Researcher: The target is the bacterial sulfur carrier protein ThiS: MRISVNGETHDVKEQTTIAQLLSELGKNPKFLAVERNRELIPRAKHSDCALEEGDELEIVTLVGGG

The starting antibody Fv is: VH: QVQLQESGPGLVKPSETLSLTCTVSGGSIDVEELAWGWIRQPPGKGLEWIGSIFYRGITEYNPSLKSRVTISVDTSKNQFSLKMNSMTAADTAVYYCARAYIFEDDDSGIIYAGGFSYWGQGTLVTVSS VL: QSALTQPPSVSGAPGQRVAISCTGSSANTGGSFVVHWYQQLPRTAPKLLIYGNNKRPSGVPDRFSGSQSGTSASLVITGLQPEDEADYFCQSYDRSLRAVVFGTGTKVTVL

Predicted structure:
Amino acid sequence: MRISVNGETHDVKEQTTIAQLLSELGKNPKFLAVERNRELIPRAKHSDCALEEGDELEIVTLVGGG
Amino acid sequence: QVQLQESGPGLVKPSETLSLTCTVSGGSIDVEELAWGWIRQPPGKGLEWIGSIFYRGITEYNPSLKSRVTISVDTSKNQFSLKMNSMTAADTAVYYCARAYIFEDDDSGIIYAGGFSYWGQGTLVTVSS
Amino acid sequence: QSALTQPPSVSGAPGQRVAISCTGSSANTGGSFVVHWYQQLPRTAPKLLIYGNNKRPSGVPDRFSGSQSGTSASLVITGLQPEDEADYFCQSYDRSLRAVVFGTGTKVTVL
Repeated sequence: MRISVNGETHDVKEQTTIAQLLSELGKNPKFLAVERNRELIPRAKHSDCALEEGDELEIVTLVGGG
Repeated sequence: QVQLQESGPGLVKPSETLSLTCTVSGGSIDVEELAWGWIRQPPGKGLEWIGSIFYRGITEYNPSLKSRVTISVDTSKNQFSLKMNSMTAADTAVYYCARAYIFEDDDSGIIYAGGFSYWGQGTLVTVSS
Repeated sequence: QSALTQPPSVSGAPGQRVAISCTGSSANTGGSFVVHWYQQLPRTAPKLLIYGNNKRPSGVPDRFSGSQSGTSASLVITGLQPEDEADYFCQSYDRSLRAVVFGTGTKVTVL
């Protein structure tokens, strides 16, 4: 299924959670915030949030270049 | 879509206490990634941070205002509030509530890494007799 | 009260480049200097323009860019447009004071 991450298209398996997506991207959830369709998904809910076709994710990176 | 709305009196007499409330809709206030701040701007002047409240009720305050400021949260109403004692004419300003992304670093404490990404419209508070 | 220093005003003609500096003291930056930028149109709330020195939120045009080196940061506007006429504020966090600190503000005028 196809989603958008920070305006770019990503293909993920069906039933992929936010937690699984972050792991696949090599992202540490401590250093970011995730919005799904303009709604903040709290870090505590990342493993419970299954992505759907066409979801728009904004990953807000909380640390500088590095 | 999260929205923030300030409410409270527009006029306060000198020496009295200002009380403002920020009502948050479109998202929960009780989230560990977030700080909820009060920022003010005197007419024609710059921005001054008053303070912020975090999860578990942890607060930080502008050192110059700390002795007369209290910020609190009411999670049942999805609101946070500002109380500022001993108001003077110098406190006349537009008061904003705002939301920021934070994270907690073991070495540095709380870090405002994402800036204040959502703001209320602001409310003018005039201190006059 | 400690503030980040910005020039009071800058100006440019439409299509030109302007740059706004934001300077902290070495005593107040505590090593890593992370800066956010806000645009404030007349009689409106500030709007987050750049966060984490150089990141643009969705919806911010790419003619706005940020950079940081040492105790100084810069906001650059290329292809200056009439609607860019506004006040611009930088903001950082002073770890020794445990306080959010805003810059003094810069008025951008489009000639």

Where does it sit?

Modeller: On a largely nonpolar patch around the target's A33, L40, P42, V60 and L62, bordered by E35, R43 and the terminal glycines. Binder residues carry H: or L: and are numbered sequentially along each chain; target residues have no prefix. Every structure and binding verdict here is computed, not measured.

Researcher: The first step is I to T at position H:102, in CDR-H3, where isoleucine grazes R43 and L62. Does it reduce affinity?

Modeller: No, predicted affinity increases, making this the baseline. Threonine only brushes L62, but the pose shifts: H:E33 reaches A33 and L62, and H:E104 pairs backbones with L62, while some packing elsewhere is lost. The smaller side chain may let the loop resettle.

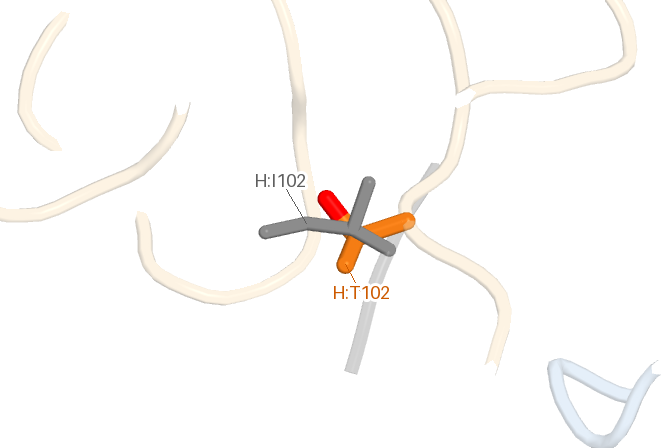
I to T at H:102, with no target residue near enough to draw; close-ups show old side chains gray, new ones orange and target residues blue. Only one of the repeated predictions is pictured each time, with dashes for its possible hydrogen bonds; the text counts only contacts that most of the models share.

Researcher: H:F103 rests against L62. What's the likely effect of F to D there?

Modeller: Likely a large loss in binding, with no reliable pose. A charge probably suits that leucine poorly.

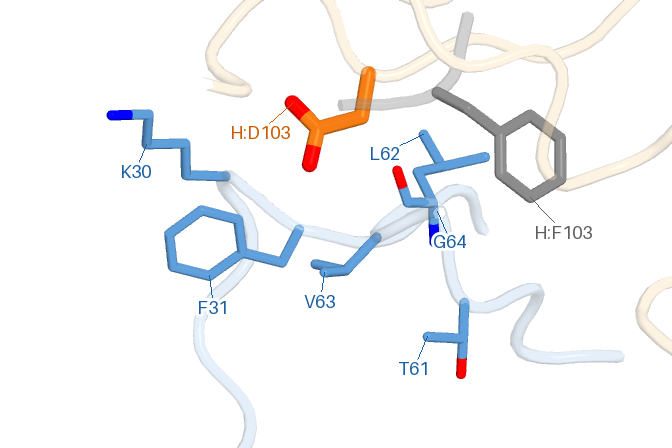
F to D at H:103, overlaid on the earlier pose, near F31, L62 and V63.

Researcher: Take E to I at position H:33 with Y to L at H:101. The glutamate contacts A33, P42, R43 and L62 and hydrogen-bonds to R43's backbone; the tyrosine bonds to E35 and touches V60 and L62. Could this cost some grip?

Modeller: Yes, the predicted grip loosens sharply, and the placement is uncertain. Neither new side chain can hydrogen-bond, which may explain it.

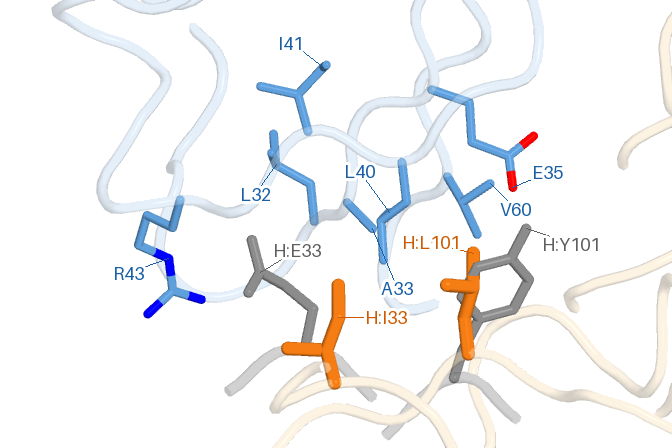
E to I at H:33 and Y to L at H:101, with A33, E35, L40 and R43.

Researcher: Next come R to S at position H:99, which forms a salt bridge with E35, and G to W at H:115, which has no lasting contact. Will the target be bound less tightly?

Modeller: No, more tightly in the prediction, and both edits join the baseline. Serine makes no steady contact, while tryptophan lies against V60 and L62, and H:Y101 leaves V60. Covering that nonpolar surface plausibly outweighs the lost salt bridge, though the edits aren't separated.

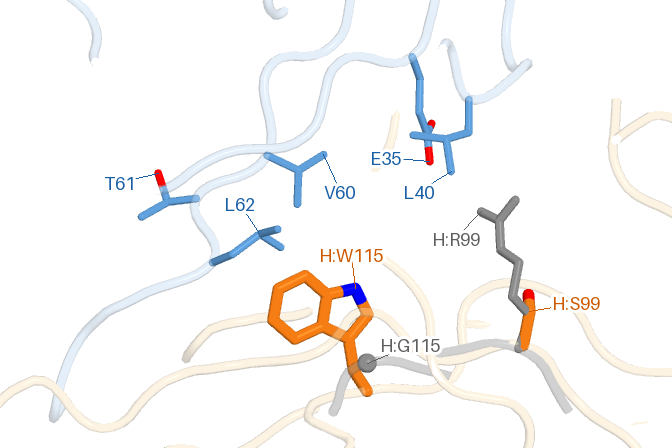
R to S at H:99 and G to W at H:115, with E35, V60 and L62.

Researcher: Could S to G at position L:32, with P to R at L:57, give a tighter hold? The serine touches G65 and bonds to its backbone; the proline has no steady partner.

Modeller: No, a looser hold is predicted. Neither replacement engages the target, and losing the serine's bond to the tail may be the cause.

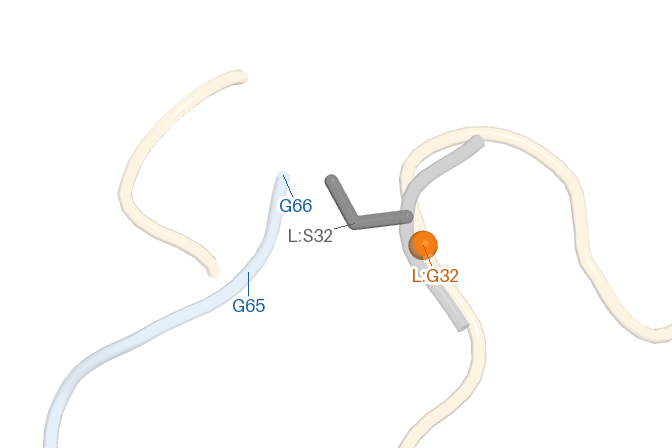
S to G at L:32, beside G65 and G66.

Researcher: H:D106 touches G64 and pairs with it backbone to backbone. Does D to P reduce how well the binder holds on?

Modeller: Yes, the modelled hold is reduced. Proline still touches G64, but the backbone bond goes, as do H:E104's bond to G64 and L:S32's contacts with G65. Its ring and missing amide hydrogen probably disturb pairing with the tail.

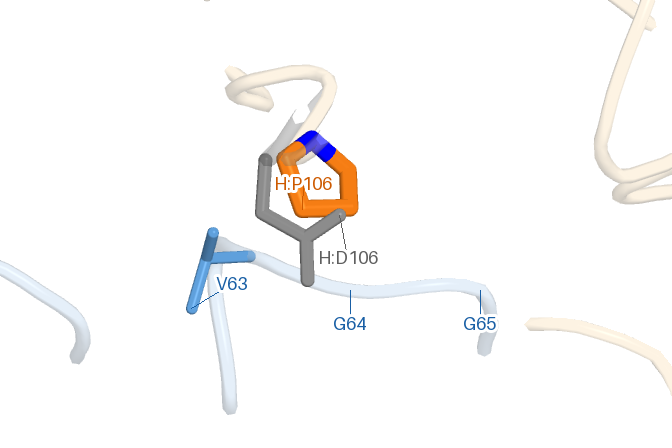
D to P at H:106, with V63, G64 and G65.

Researcher: On this baseline, H:F103 contacts L62, V63 and G64. Does F to D reduce affinity here?

Modeller: Yes, predicted affinity falls steeply. Aspartate touches L62 and V63 and bonds to the backbone of V63, G64 and G65, but H:E33, H:Y101 and H:E104 lose contacts with L62. The new hydrogen bonds apparently cannot replace the ring's packing.

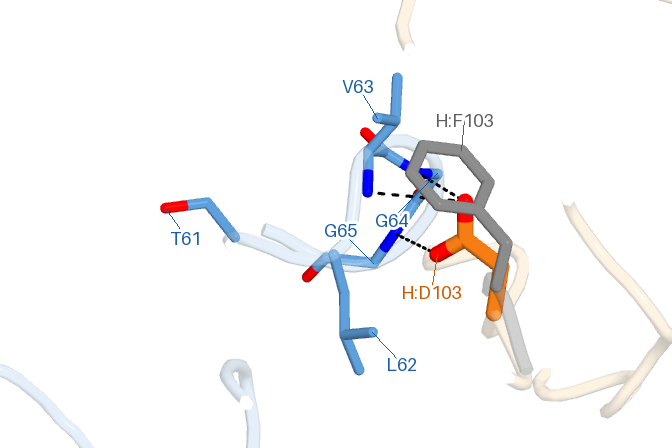
F to D at H:103, with L62, V63, G64 and G65.

Researcher: H:Y101 now sits against A33, L40 and L62 and bonds to E35, while L:R56 grazes E58. What's the likely effect of Y to Q at H:101 with R to P at L:56?

Modeller: Likely a large loss, with no dependable pose. Glutamine can hydrogen-bond but lacks the broad ring; the proline may also contribute.

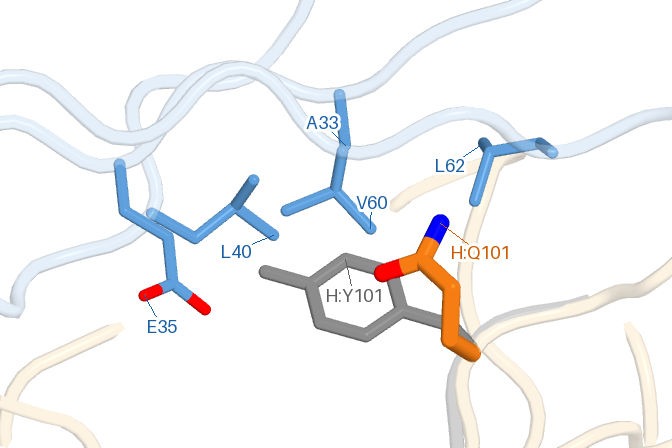
Y to Q at H:101, overlaid on the earlier pose, with A33, E35, L40 and L62.

Researcher: Could Y to H at that same H:101, with E to S at H:104, cost some grip? The glutamate touches V63 and pairs backbones with L62 and G64.

Modeller: Yes, the computed grip is far looser, and the pose unresolved. Histidine may be too short to reach E35, though the serine could share the blame.

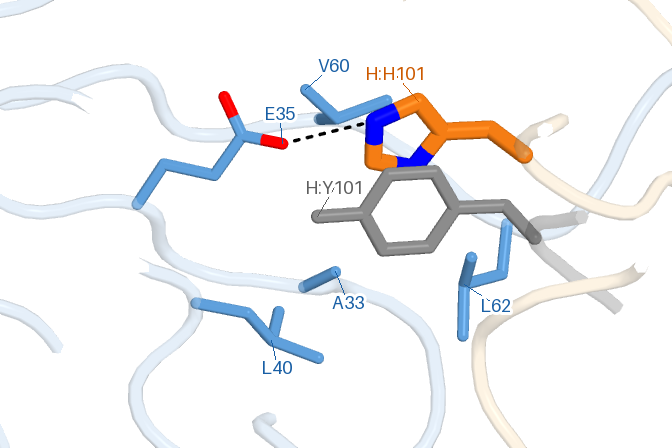
Y to H at H:101, with A33, E35, L40 and L62.

Researcher: Consider E to Y at position H:104, with D to Q at H:106, which still touches and pairs with G64. Will the target be bound less tightly?

Modeller: No, more tightly by prediction, so both enter the baseline. The backbone bonds persist, tyrosine adds packing on F31, and glutamine runs along V63 through G66. H:D107 bonds to G66's backbone as L:S32 releases G65. Broader coverage of F31 and the tail probably helps.

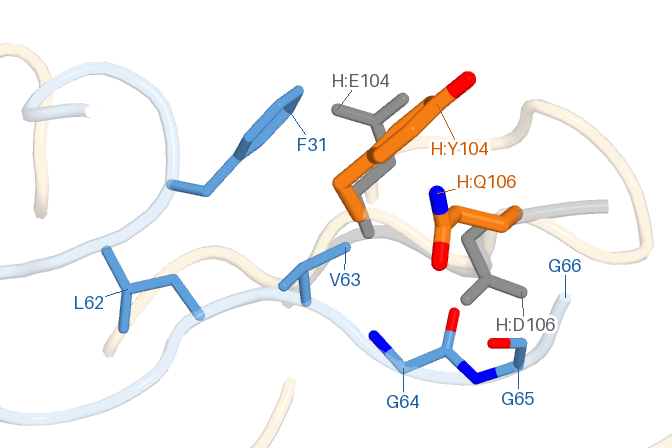
E to Y at H:104 and D to Q at H:106, with F31, V63 and G64 through G66.

Researcher: Could Y to D at H:101, with Y to Q at H:104, give a tighter hold? The first ring sits by L40 and E35, the second by F31 and V63.

Modeller: No, a much looser hold is expected, with no trustworthy pose. Both rings are gone, and aspartate may repel E35.

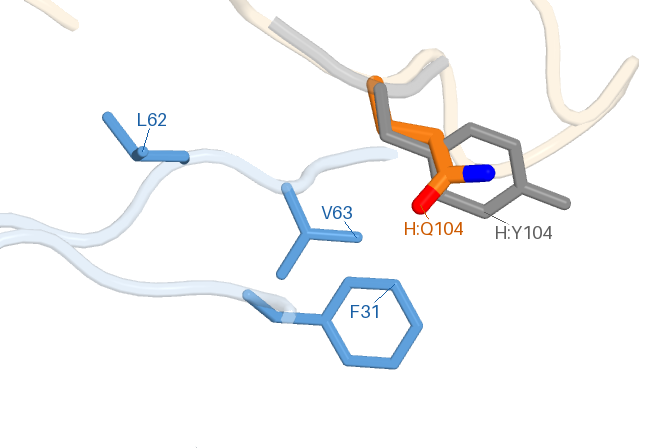
Y to Q at H:104, overlaid on the earlier pose, with F31, L62 and V63.

Researcher: H:Q106 lines V63 through G66. Does Q to D reduce the hold?

Modeller: Yes, the predicted hold is reduced. Aspartate keeps V63 and the G64 backbone bond but stops packing along the glycines. This isolates a benefit from glutamine, probably its longer, neutral side chain.

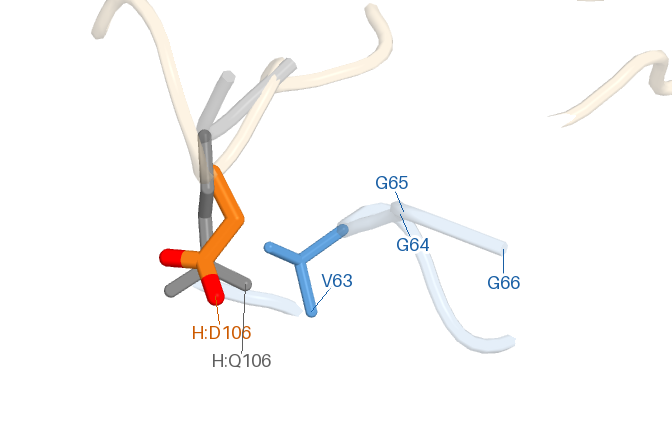
Q to D at H:106, with V63 through G66.

Researcher: H:E33 contacts A33, L40, P42 and R43, bonding to R43's backbone. Does E to W reduce affinity?

Modeller: Yes, predicted affinity drops greatly, and no pose is convincing. Like isoleucine, tryptophan cannot accept that hydrogen bond, and it may also crowd the site.

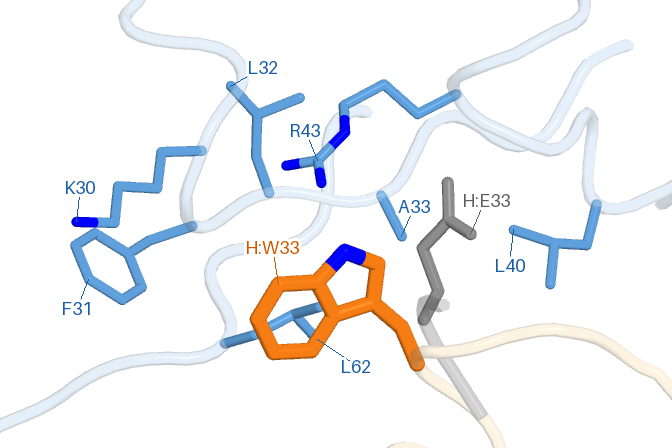
E to W at H:33, with A33, L40, R43 and L62.

Researcher: What's the likely effect of Y to V at H:101, the E35 partner, with Y to F at H:118, which skims R38?

Modeller: Likely a large loss, with the placement in doubt. Valine has neither ring nor hydroxyl, making it likelier to matter than the peripheral edit.

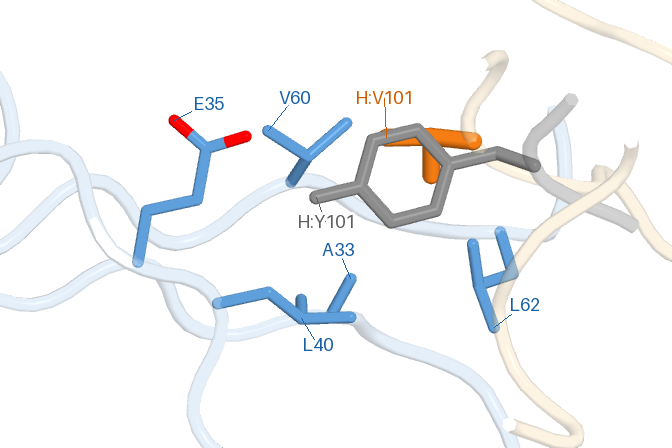
Y to V at H:101, with A33, E35, L40 and L62.

Researcher: H:V31 touches P42, and H:T102 brushes L62. Could V to I at H:31, with T to A at H:102, cost some grip?

Modeller: Yes, the modelled grip loosens greatly. Isoleucine keeps P42, alanine has no steady contact, and the pose shifts. H:D105 and H:D107 gain salt bridges to K30, but H:F103 leaves V63 and G64, and H:Y104 leaves F31. That lost packing may be decisive; the contacts don't show which edit triggers it.

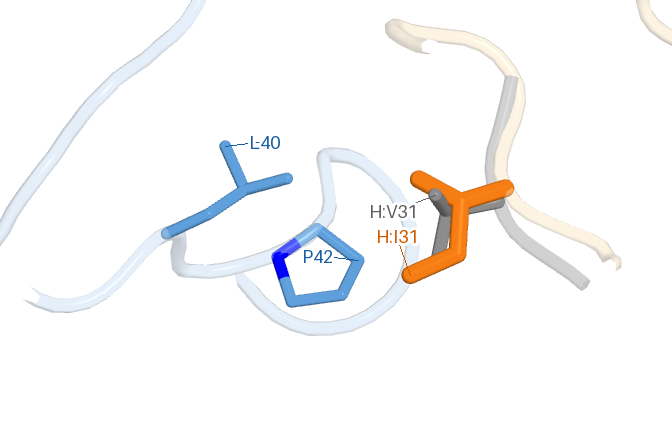
V to I at H:31, with L40 and P42.

Researcher: H:L34 leans on L40. Will the target be bound less tightly after L to F?

Modeller: Yes, far less tightly in the prediction. The binder adopts a different pose, where phenylalanine has no lasting contact. The ring may be too bulky for leucine's spot.

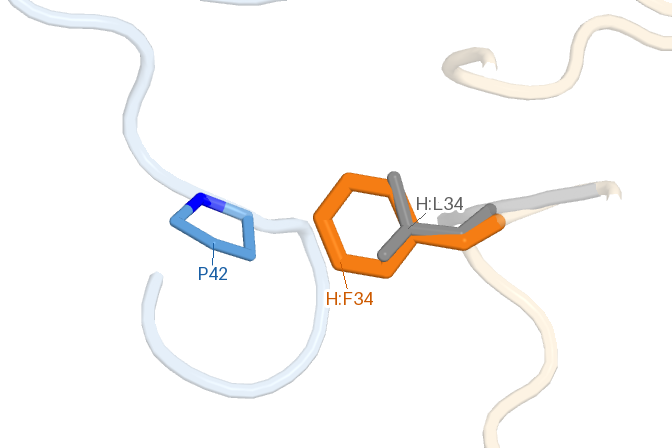
L to F at H:34, near P42, with the old binder overlaid on the new pose.

Researcher: Could Y to W at H:101, with F to K at H:103, give a tighter hold? The tyrosine spans A33, L40, L62 and E35; the phenylalanine covers L62 through G64.

Modeller: No, a much looser hold is predicted, without a credible pose. Tryptophan lacks the hydroxyl, and lysine brings charge to a nonpolar surface; either could be responsible.

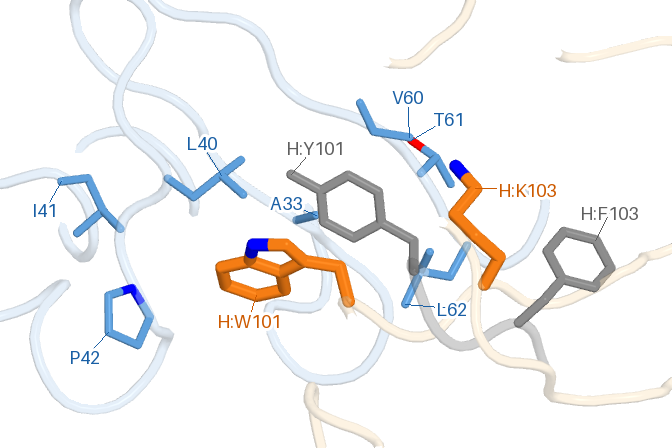
Y to W at H:101 and F to K at H:103, with A33, L40, V60 and L62.

Researcher: Which design comes out best?

Modeller: The one carrying H:S99, H:T102, H:Y104, H:Q106 and H:W115. It is predicted to bind far better than the start, with a confidently modelled interface: VH: QVQLQESGPGLVKPSETLSLTCTVSGGSIDVEELAWGWIRQPPGKGLEWIGSIFYRGITEYNPSLKSRVTISVDTSKNQFSLKMNSMTAADTAVYYCASAYTFYDQDSGIIYAGWFSYWGQGTLVTVSS VL: QSALTQPPSVSGAPGQRVAISCTGSSANTGGSFVVHWYQQLPRTAPKLLIYGNNKRPSGVPDRFSGSQSGTSASLVITGLQPEDEADYFCQSYDRSLRAVVFGTGTKVTVL

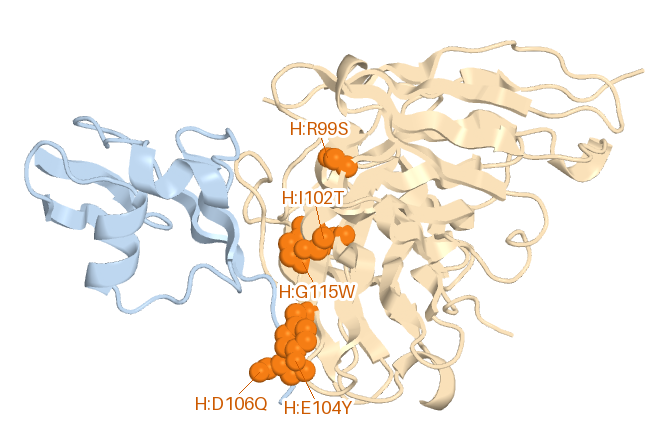
The final complex, with the target pale blue, the binder pale orange and changed side chains as orange spheres.

Researcher: What does this target want from a binder?

Modeller: The predictions favor aromatic cover over its nonpolar patch: H:F103 on L62 and V63, H:W115 on V60 and L62, and H:Y104 on F31. H:Y101 appears to need both its ring and its hydroxyl for E35, although every replacement comes paired with another edit. They also favor backbone pairing from H:104 and H:106, with glutamine at H:106 lining the glycine tail. Threonine suits H:102, glutamate at H:33 meets R43's backbone, and leucine at H:34 fits L40.

They disfavor charge at H:103, proline at H:106, bulky rings at H:33 or H:34, and trading nonpolar packing for extra hydrogen bonds or salt bridges.